Designing an antibody Fv against an EsaB/YukD family protein from Lachnospiraceae

Target sequence: MILVDIYIPSVDKNYDFQVNENISVDNLTMEISEMIGNETKSGKIRETEDFMLCSLDQNKVLKKYNTLKDCGIKNGSRLMLV

Starting Fv: VH: EVQLQQSGPELEKPGASVKISCMASGYDITDDAMNWVKQSNGKSLEWIGNILPEDGFARYNQKFKDKATLTVDKSSSTAYMQLKSLTSEDSAVYYCARRRIYGDSTYAMDYWGQGTSVTVSS VL: DIVMTQSPATLSVTPGDRVSLSCRASQSLFKSLHWYQQKSHESPRLLIKYNKANGIPSRFSGSGSGSDFTLSINSVEPEDVGVYYCQNNYVFPPTFGSGTKLEIK

Here is the predicted structure of the unmutated complex.
Amino acid sequence: MILVDIYIPSVDKNYDFQVNENISVDNLTMEISEMIGNETKSGKIRETEDFMLCSLDQNKVLKKYNTLKDCGIKNGSRLMLV
Amino acid sequence: EVQLQQSGPELEKPGASVKISCMASGYDITDDAMNWVKQSNGKSLEWIGNILPEDGFARYNQKFKDKATLTVDKSSSTAYMQLKSLTSEDSAVYYCARRRIYGDSTYAMDYWGQGTSVTVSS
Amino acid sequence: DIVMTQSPATLSVTPGDRVSLSCRASQSLFKSLHWYQQKSHESPRLLIKYNKANGIPSRFSGSGSGSDFTLSINSVEPEDVGVYYCQNNYVFPPTFGSGTKLEIK
Repeated sequence: MILVDIYIPSVDKNYDFQVNENISVDNLTMEISEMIGNETKSGKIRETEDFMLCSLDQNKVLKKYNTLKDCGIKNGSRLMLV
Repeated sequence: EVQLQQSGPELEKPGASVKISCMASGYDITDDAMNWVKQSNGKSLEWIGNILPEDGFARYNQKFKDKATLTVDKSSSTAYMQLKSLTSEDSAVYYCARRRIYGDSTYAMDYWGQGTSVTVSS
Repeated sequence: DIVMTQSPATLSVTPGDRVSLSCRASQSLFKSLHWYQQKSHESPRLLIKYNKANGIPSRFSGSGSGSDFTLSINSVEPEDVGVYYCQNNYVFPPTFGSGTKLEIK
């Protein structure tokens, strides 16, 4: 389990997530997308497959197929969902 | 029509190697990951690894990292798994299975090959 | 690795029965769990992804989230005989349960 900070521009908020580092970027994106949909109740920003998870520390877009660990994501990593 | 056709049964001696093929038809193999699954005693299922034909990069279950090698030939639409240093514990049925990596990310292994039986003698 | 525990190991039923197959994960999977059916002498077939039926008979349904998941068959037919596997699709590596054998008594 690692603790990451995720900034979500569409709601202009930072969230602390405790996640298993062996989950895929894709699975994390889907989980965050469900959370946003529940909070905003609009739900129509974009479809799940259009979201990109970015590392602010590495300044790059993370590959959906890779695990967080494969992407070098660790405790205290700063991510952004766009 | 998506189909995965695997090579036929193998009977080998301990210490040998075997290479199993999985020929894909009905889709572009560069669009998806090819997964490999071991079934022991007709029951226990274990995920071995997968390969992305687009970049040829393979990922392995740690248990199989020193046993299996995954490759792909895009021109023939065929994925391969080589098992080395065979022991009786490698006797099993081995499946290839497709998993989508683009589009709907929730797809599981939606199309499976018919399986390849590998028997390692005594 | 995530341990997937299926129960019962064998389920003997009469056609028309309503049945439930249990799958428990050693950690939360969110909703990322798949079900496969394997009939005798066949390869596994995807039955349900994310607890949702996809291209299968309406009598099959999946439910649950977190660590507890259920495959339900509201009226068993003889063609449903086989082994049912759940699969963790959340935490690498993917792991399978030991299966539930469904048979007709």

The site combines the target's helical residues D26, N27, T29, M30, E31 and E34 with loop residues around N22, E49 and Y65. At the start, VL covers the helix and the N22 loop, while VH L52 and VH I101 rest against Y65. Binder residues always carry VH or VL, unprefixed residues are the target's, and numbering runs sequentially along each chain.

Every structure here, and every gain, loss or tie, is computed rather than measured. Each round alters the parent, meaning the best design so far.

1. Is predicted binding gained or reduced with VH D104->N and VL F92->T? Reduced, so the parent stays. VL F92 packs against N22 and T67; threonine keeps the backbone hydrogen bond with N22 but loses that packing, though VL V91 now meets I23. VH N104 settles against E49, which the aspartate only grazed. The missing ring is the likelier cause, but the substitutions are not tested separately.

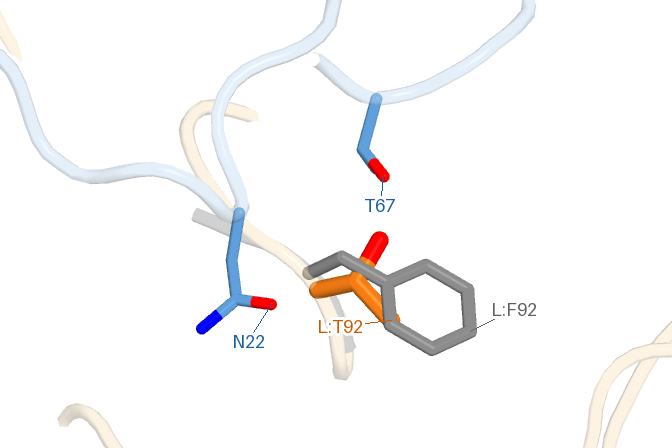
VL F92->T beside N22 and T67, with the old side chain gray, the new one orange and target residues blue. Here and below, any dashes link polar atoms that lie close in one sampled model; the discussion ignores those that don't recur across predictions.

2. Is the VH D104->P variant a weaker or stronger partner for the target? Apparently neither, as modelled, and the parent is retained. Aspartate and proline both merely brush E49, which suggests that this side chain contributes little to the interface.

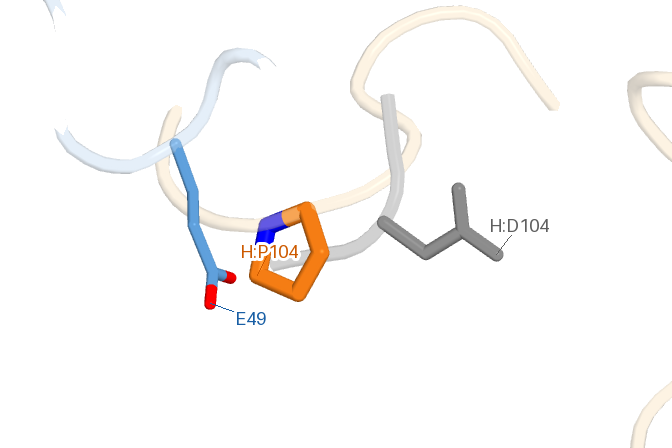
VH D104->P beside the target's E49.

3. Suppose VH T106->P is present. Does the Fv become a poorer binder? No, it is predicted to be a better one, and it becomes the parent. The threonine has no lasting target contact, whereas proline packs against M30. Its nonpolar ring suits methionine and may also stiffen CDR-H3. That seems to outweigh a lost backbone hydrogen bond from VL Y90 to N27 and the approach of VH D104 to the like-charged E49.

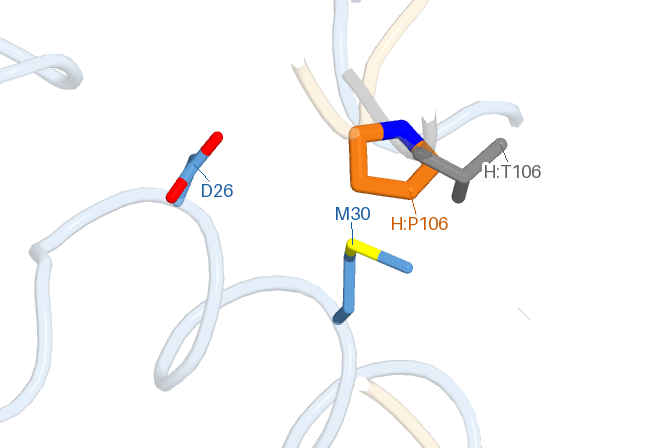
VH T106->P with the target's D26 and M30.

4. Could you say whether, after VL F92->L, the Fv attaches better than before? No, it is predicted to attach less well, and the substitution is dropped. In this parent the phenylalanine lies against N22. Leucine preserves the backbone hydrogen bond there but packs against T67 instead, while VL V91 moves onto N22 and I23. A flat ring probably fits this loop better than a branched side chain does.

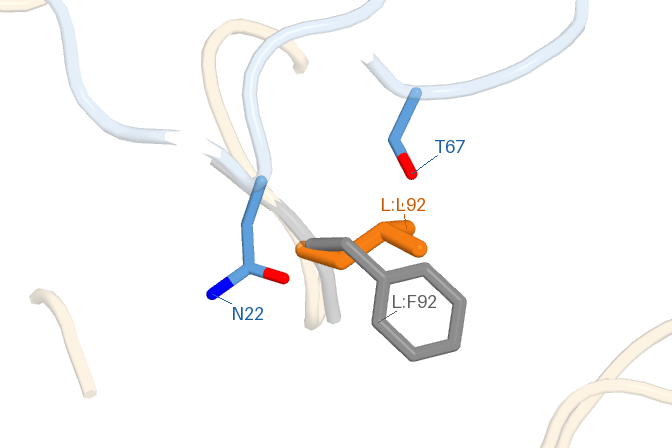
VL F92->L with the target's N22 and T67.

5. If the parent acquires VH A33->P and VH I101->F, which way does predicted binding move? Sharply downward, so neither is kept. Both original residues pack against Y65, and neither replacement holds a target contact. VH P106 shifts from M30 to Y65, and VH Y107 leaves D26. A constrained backbone, a bulkier side chain or both may disturb the fit around Y65.

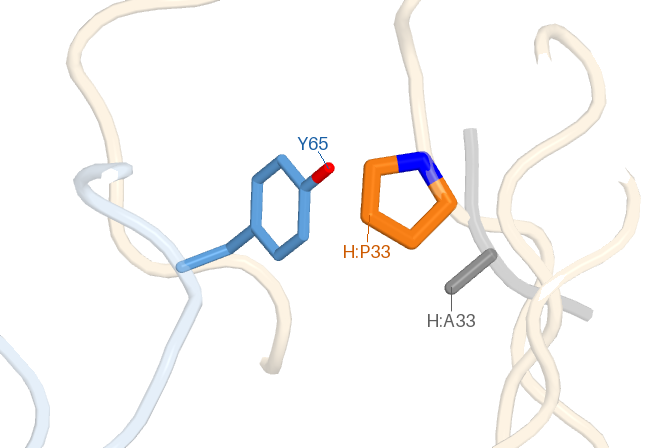
VH A33->P beside the target's Y65.

6. Is binding gained or reduced with VH L52->I and VH F57->L? Gained, by prediction, and both pass into the new parent. Isoleucine packs against Y65 as leucine did, and VH position 57 has no stable target contact before or after. The contacts do not explain the gain or show which substitution supplies it.

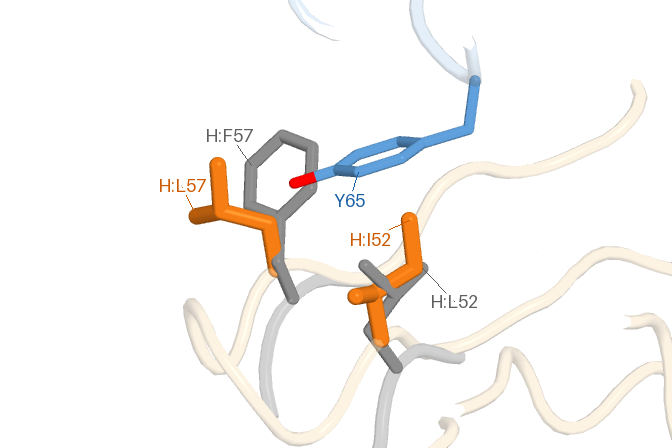
VH L52->I and VH F57->L with the target's Y65.

7. Is the variant with VH Y107->G and VL K31->R a weaker or stronger partner? Weaker, it appears from the prediction, so the parent stands. Arginine keeps the lysine's salt bridge to E34 and adds packing against E34 and I45, and VH P106 reaches N27. Glycine, however, gives up the tyrosine's packing against D26. That loss, perhaps with a looser CDR-H3, plausibly outweighs the additions.

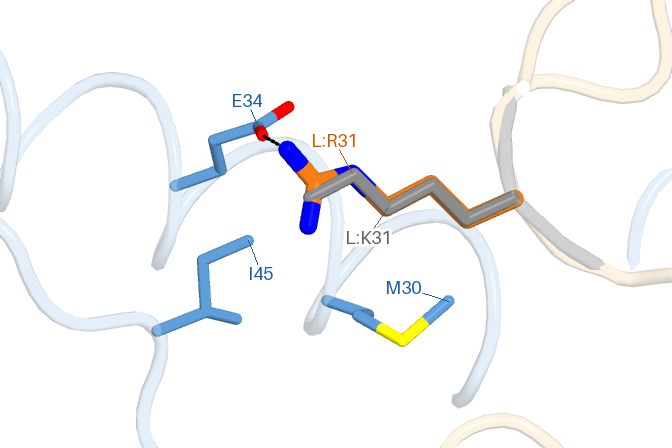
VL K31->R with the target's M30, E34 and I45.

8. Suppose VH R59->E and VL F92->L are present. Does the Fv become a poorer binder? Yes, a much poorer one in the model, and both are discarded. The charge reversal turns a salt bridge with D70 into a close pairing of two acids. Leucine again loses the packing against N22, and VH P106 leaves M30. A new salt bridge from VH D55 to K63 does not rescue the design. Since leucine alone cost less in round 4, repulsion probably adds to the damage.

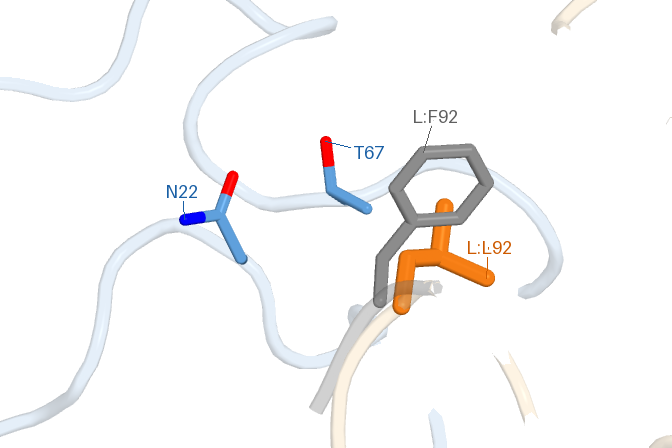
VL F92->L beside the target's N22 and T67.

9. After VH Y107->G and VL S32->A, does the Fv attach better than before? No, it is predicted to attach far less well, and the parent is unchanged. Alanine lacks the hydroxyl with which VL S32 hydrogen-bonds to N27, and glycine scarcely reaches D26, where tyrosine packed. VH R99 and VH S105 gain polar contacts with D26, and VH D55 pairs with K63, but these apparently cannot replace what is removed.

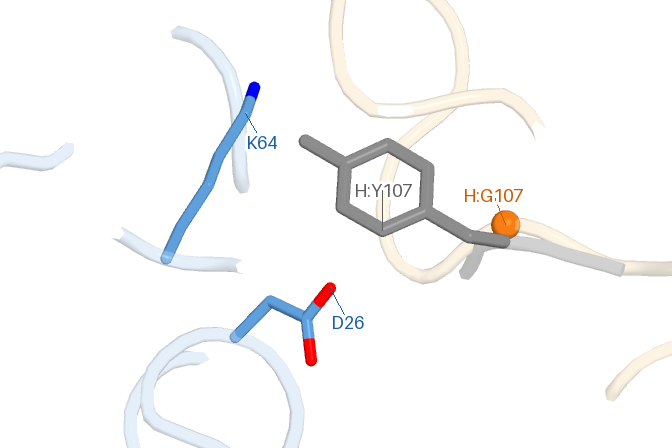
VH Y107->G with the target's D26 and K64.

10. If the parent takes on VL S32->Q and VL Y90->F, where does predicted binding go? Far downward, most likely, and the pair is set aside. In the parent, VL S32 hydrogen-bonds to N27, while VL Y90 packs against I23 and N27 and hydrogen-bonds to E31. The variant cannot be placed reliably on the target, so any explanation is tentative: glutamine may crowd N27, and phenylalanine has no hydroxyl to offer E31.

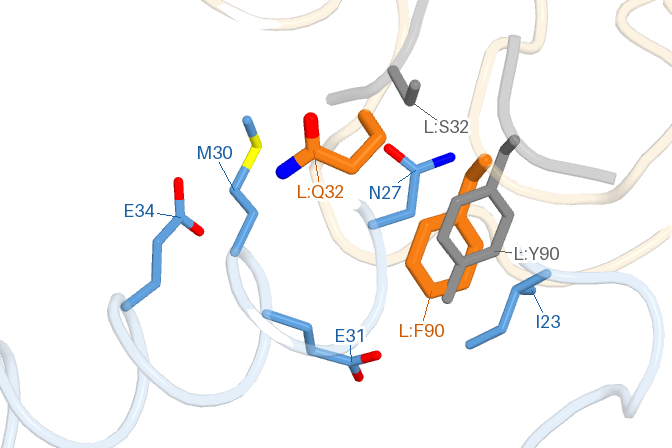
VL Y90->F and VL S32->Q with the target's I23, N27, M30, E31 and E34.

11. Is computed binding gained or reduced with VL S32->A and VL F92->I? Greatly reduced, so neither carries forward. Alanine forfeits the hydrogen bond to N27. Isoleucine retains the backbone bond to N22 and the contact with T67, but no longer packs against N22. Although VL V91 and VL Y90 pick up contacts nearby, the result fits a preference for the serine hydroxyl, the aromatic ring or both.

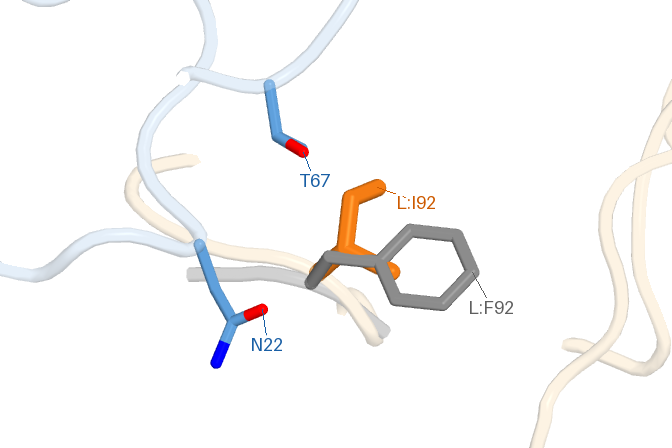
VL F92->I with the target's N22 and T67.

12. Do VH G103->K and VL F92->I make a weaker or stronger partner? A far weaker one, the prediction suggests, and the parent remains. Lysine might be expected to pair with E49, which the glycine grazes, yet it finds no stable partner on the target. Isoleucine again loses packing against N22, and VH P106 comes off M30. New contacts from VH E54 to K63 and Y65 seem insufficient to compensate.

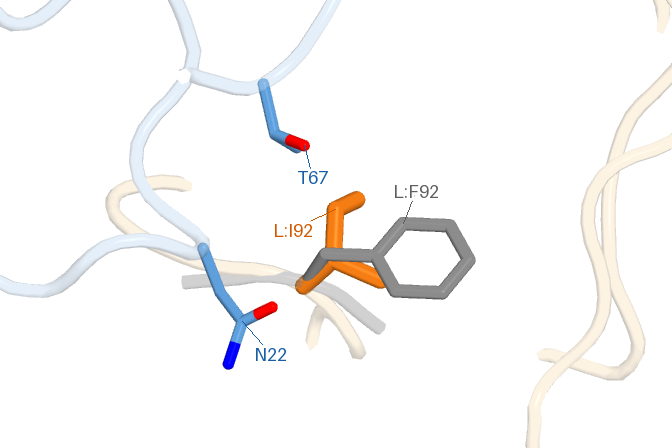
VL F92->I beside the target's N22 and T67.

13. Suppose the Fv carries VL Y90->H and VL V91->D. Is it a poorer binder? Yes, a far poorer one by prediction, and it is not kept. The model finds no trustworthy bound arrangement, so the new contacts are unknown. Histidine may fail to span I23, N27 and E31 as tyrosine does. Aspartate puts a charge where valine lightly touches N20, N22 and I23, none of which offers an opposite charge.

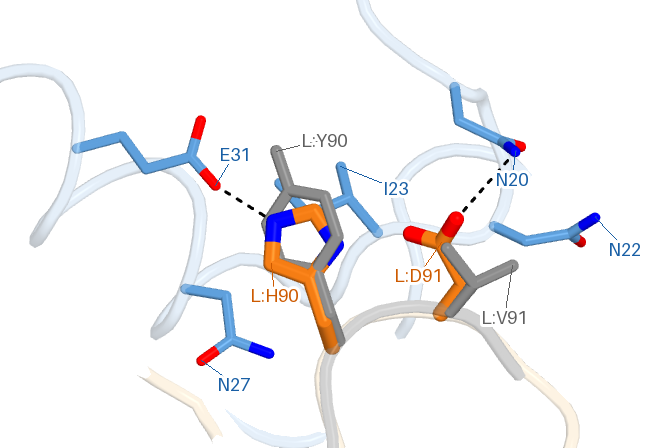
VL Y90->H and VL V91->D with the target's N20, N22, I23, N27 and E31.

14. Can you say whether the Fv attaches better after VL F30->L? No, its predicted attachment is much worse, so phenylalanine stays. The ring lies across M30, E31 and E34, whereas leucine packs only against E31. Hydrogen bonds gained elsewhere, to D26 and N27, do not make up the difference. This lone substitution suggests that the helix calls for a broad side chain as well as a nonpolar one.

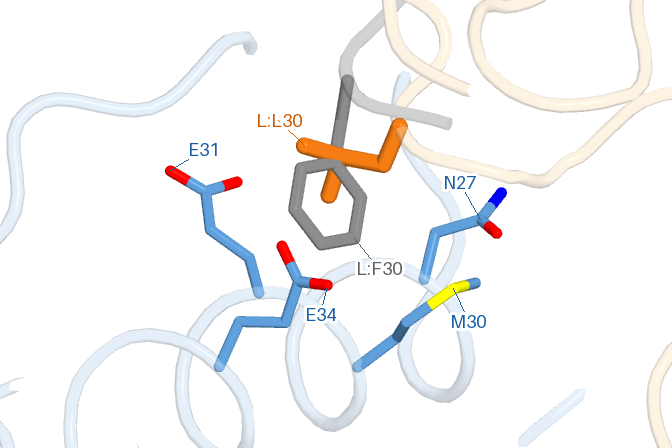
VL F30->L with the target's N27, M30, E31 and E34.

15. If the parent acquires VH Y107->F and VL F30->R, which direction does binding take? Steeply downward, as computed, and both are dropped. Arginine forms salt bridges with E31 and E34 but loses the ring's packing against M30 and E34. VH F107 packs against K64, where the tyrosine lay against D26. Either change may be responsible, though round 14 supports the idea that lost coverage of the helix is costly.

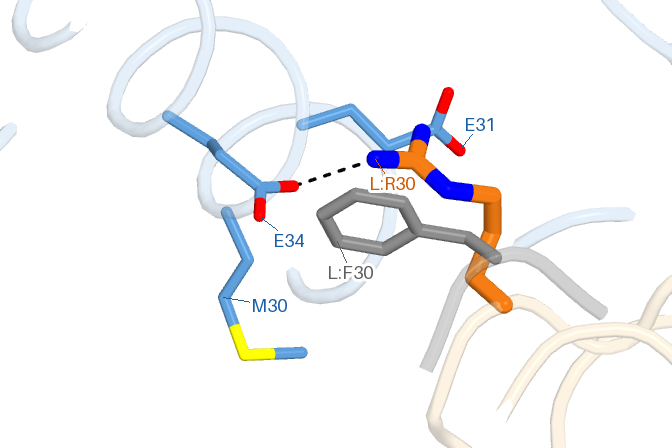
VL F30->R with the target's M30, E31 and E34.

16. Is predicted binding gained or reduced with VH S105->R and VL A53->P? Gained, and both are kept. The serine only skims D26 and T48. Arginine forms a salt bridge with D26, hydrogen-bonds to T29 and the backbones of D26 and E49, and packs against M30. Elsewhere, VH E54 pairs with K63, and VH D55 and VH R59 close on Y65, while VH R59 leaves D70 and VL F30 leaves M30. VL position 53 holds no target contact either way, so the long, positive arginine in this acidic patch is the likelier contributor, although it is never tested alone.

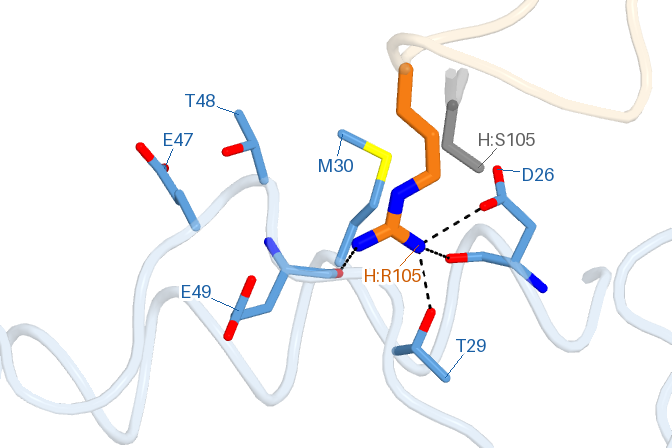
VH S105->R with the target's D26, T29, M30, E47, T48 and E49.

The best design overall comes from round 16 and carries VH L52->I, VH F57->L, VH S105->R, VH T106->P and VL A53->P. It is predicted to bind far better than the starting Fv, and its interface is modelled with confidence.

Final Fv: VH: EVQLQQSGPELEKPGASVKISCMASGYDITDDAMNWVKQSNGKSLEWIGNIIPEDGLARYNQKFKDKATLTVDKSSSTAYMQLKSLTSEDSAVYYCARRRIYGDRPYAMDYWGQGTSVTVSS VL: DIVMTQSPATLSVTPGDRVSLSCRASQSLFKSLHWYQQKSHESPRLLIKYNKPNGIPSRFSGSGSGSDFTLSINSVEPEDVGVYYCQNNYVFPPTFGSGTKLEIK

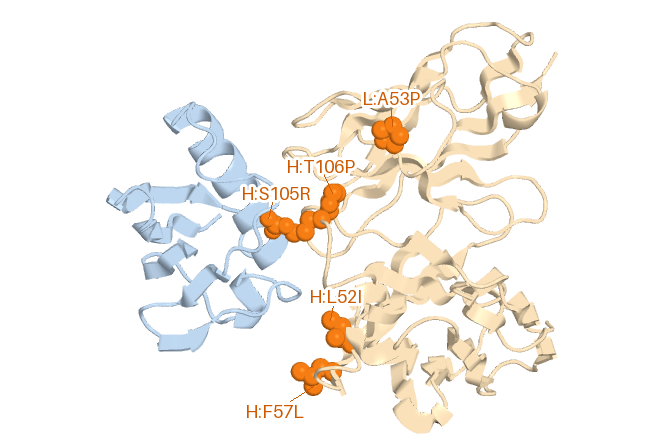
The final complex, with the target pale blue, the binder pale orange and side chains that differ from the start as orange spheres.

What does this target want from a binder? In VL, the predictions favor aromatic rings over the helix and its neighboring loop: VL F30 against E31 and E34, and VL F92 against N22 and T67. They also favor keeping the hydroxyl-bearing VL S32 and VL Y90 for N27 and E31, although that evidence comes from paired substitutions.

In VH, they favor VH P106 against M30 and, again from paired substitutions, VH R105 reaching into the acidic patch at D26, VH Y107 beside it, and the aliphatic VH I52 and VH I101 around Y65.

The predictions argue against nonaromatic replacements for VL F30 or VL F92. Less directly, they also discourage crowding Y65, stripping VH Y107 to glycine, and placing an acid at VH position 59 or VL position 91. New salt bridges appear in several designs with much weaker predicted binding, so each should be weighed against the packing and hydrogen bonds lost alongside it.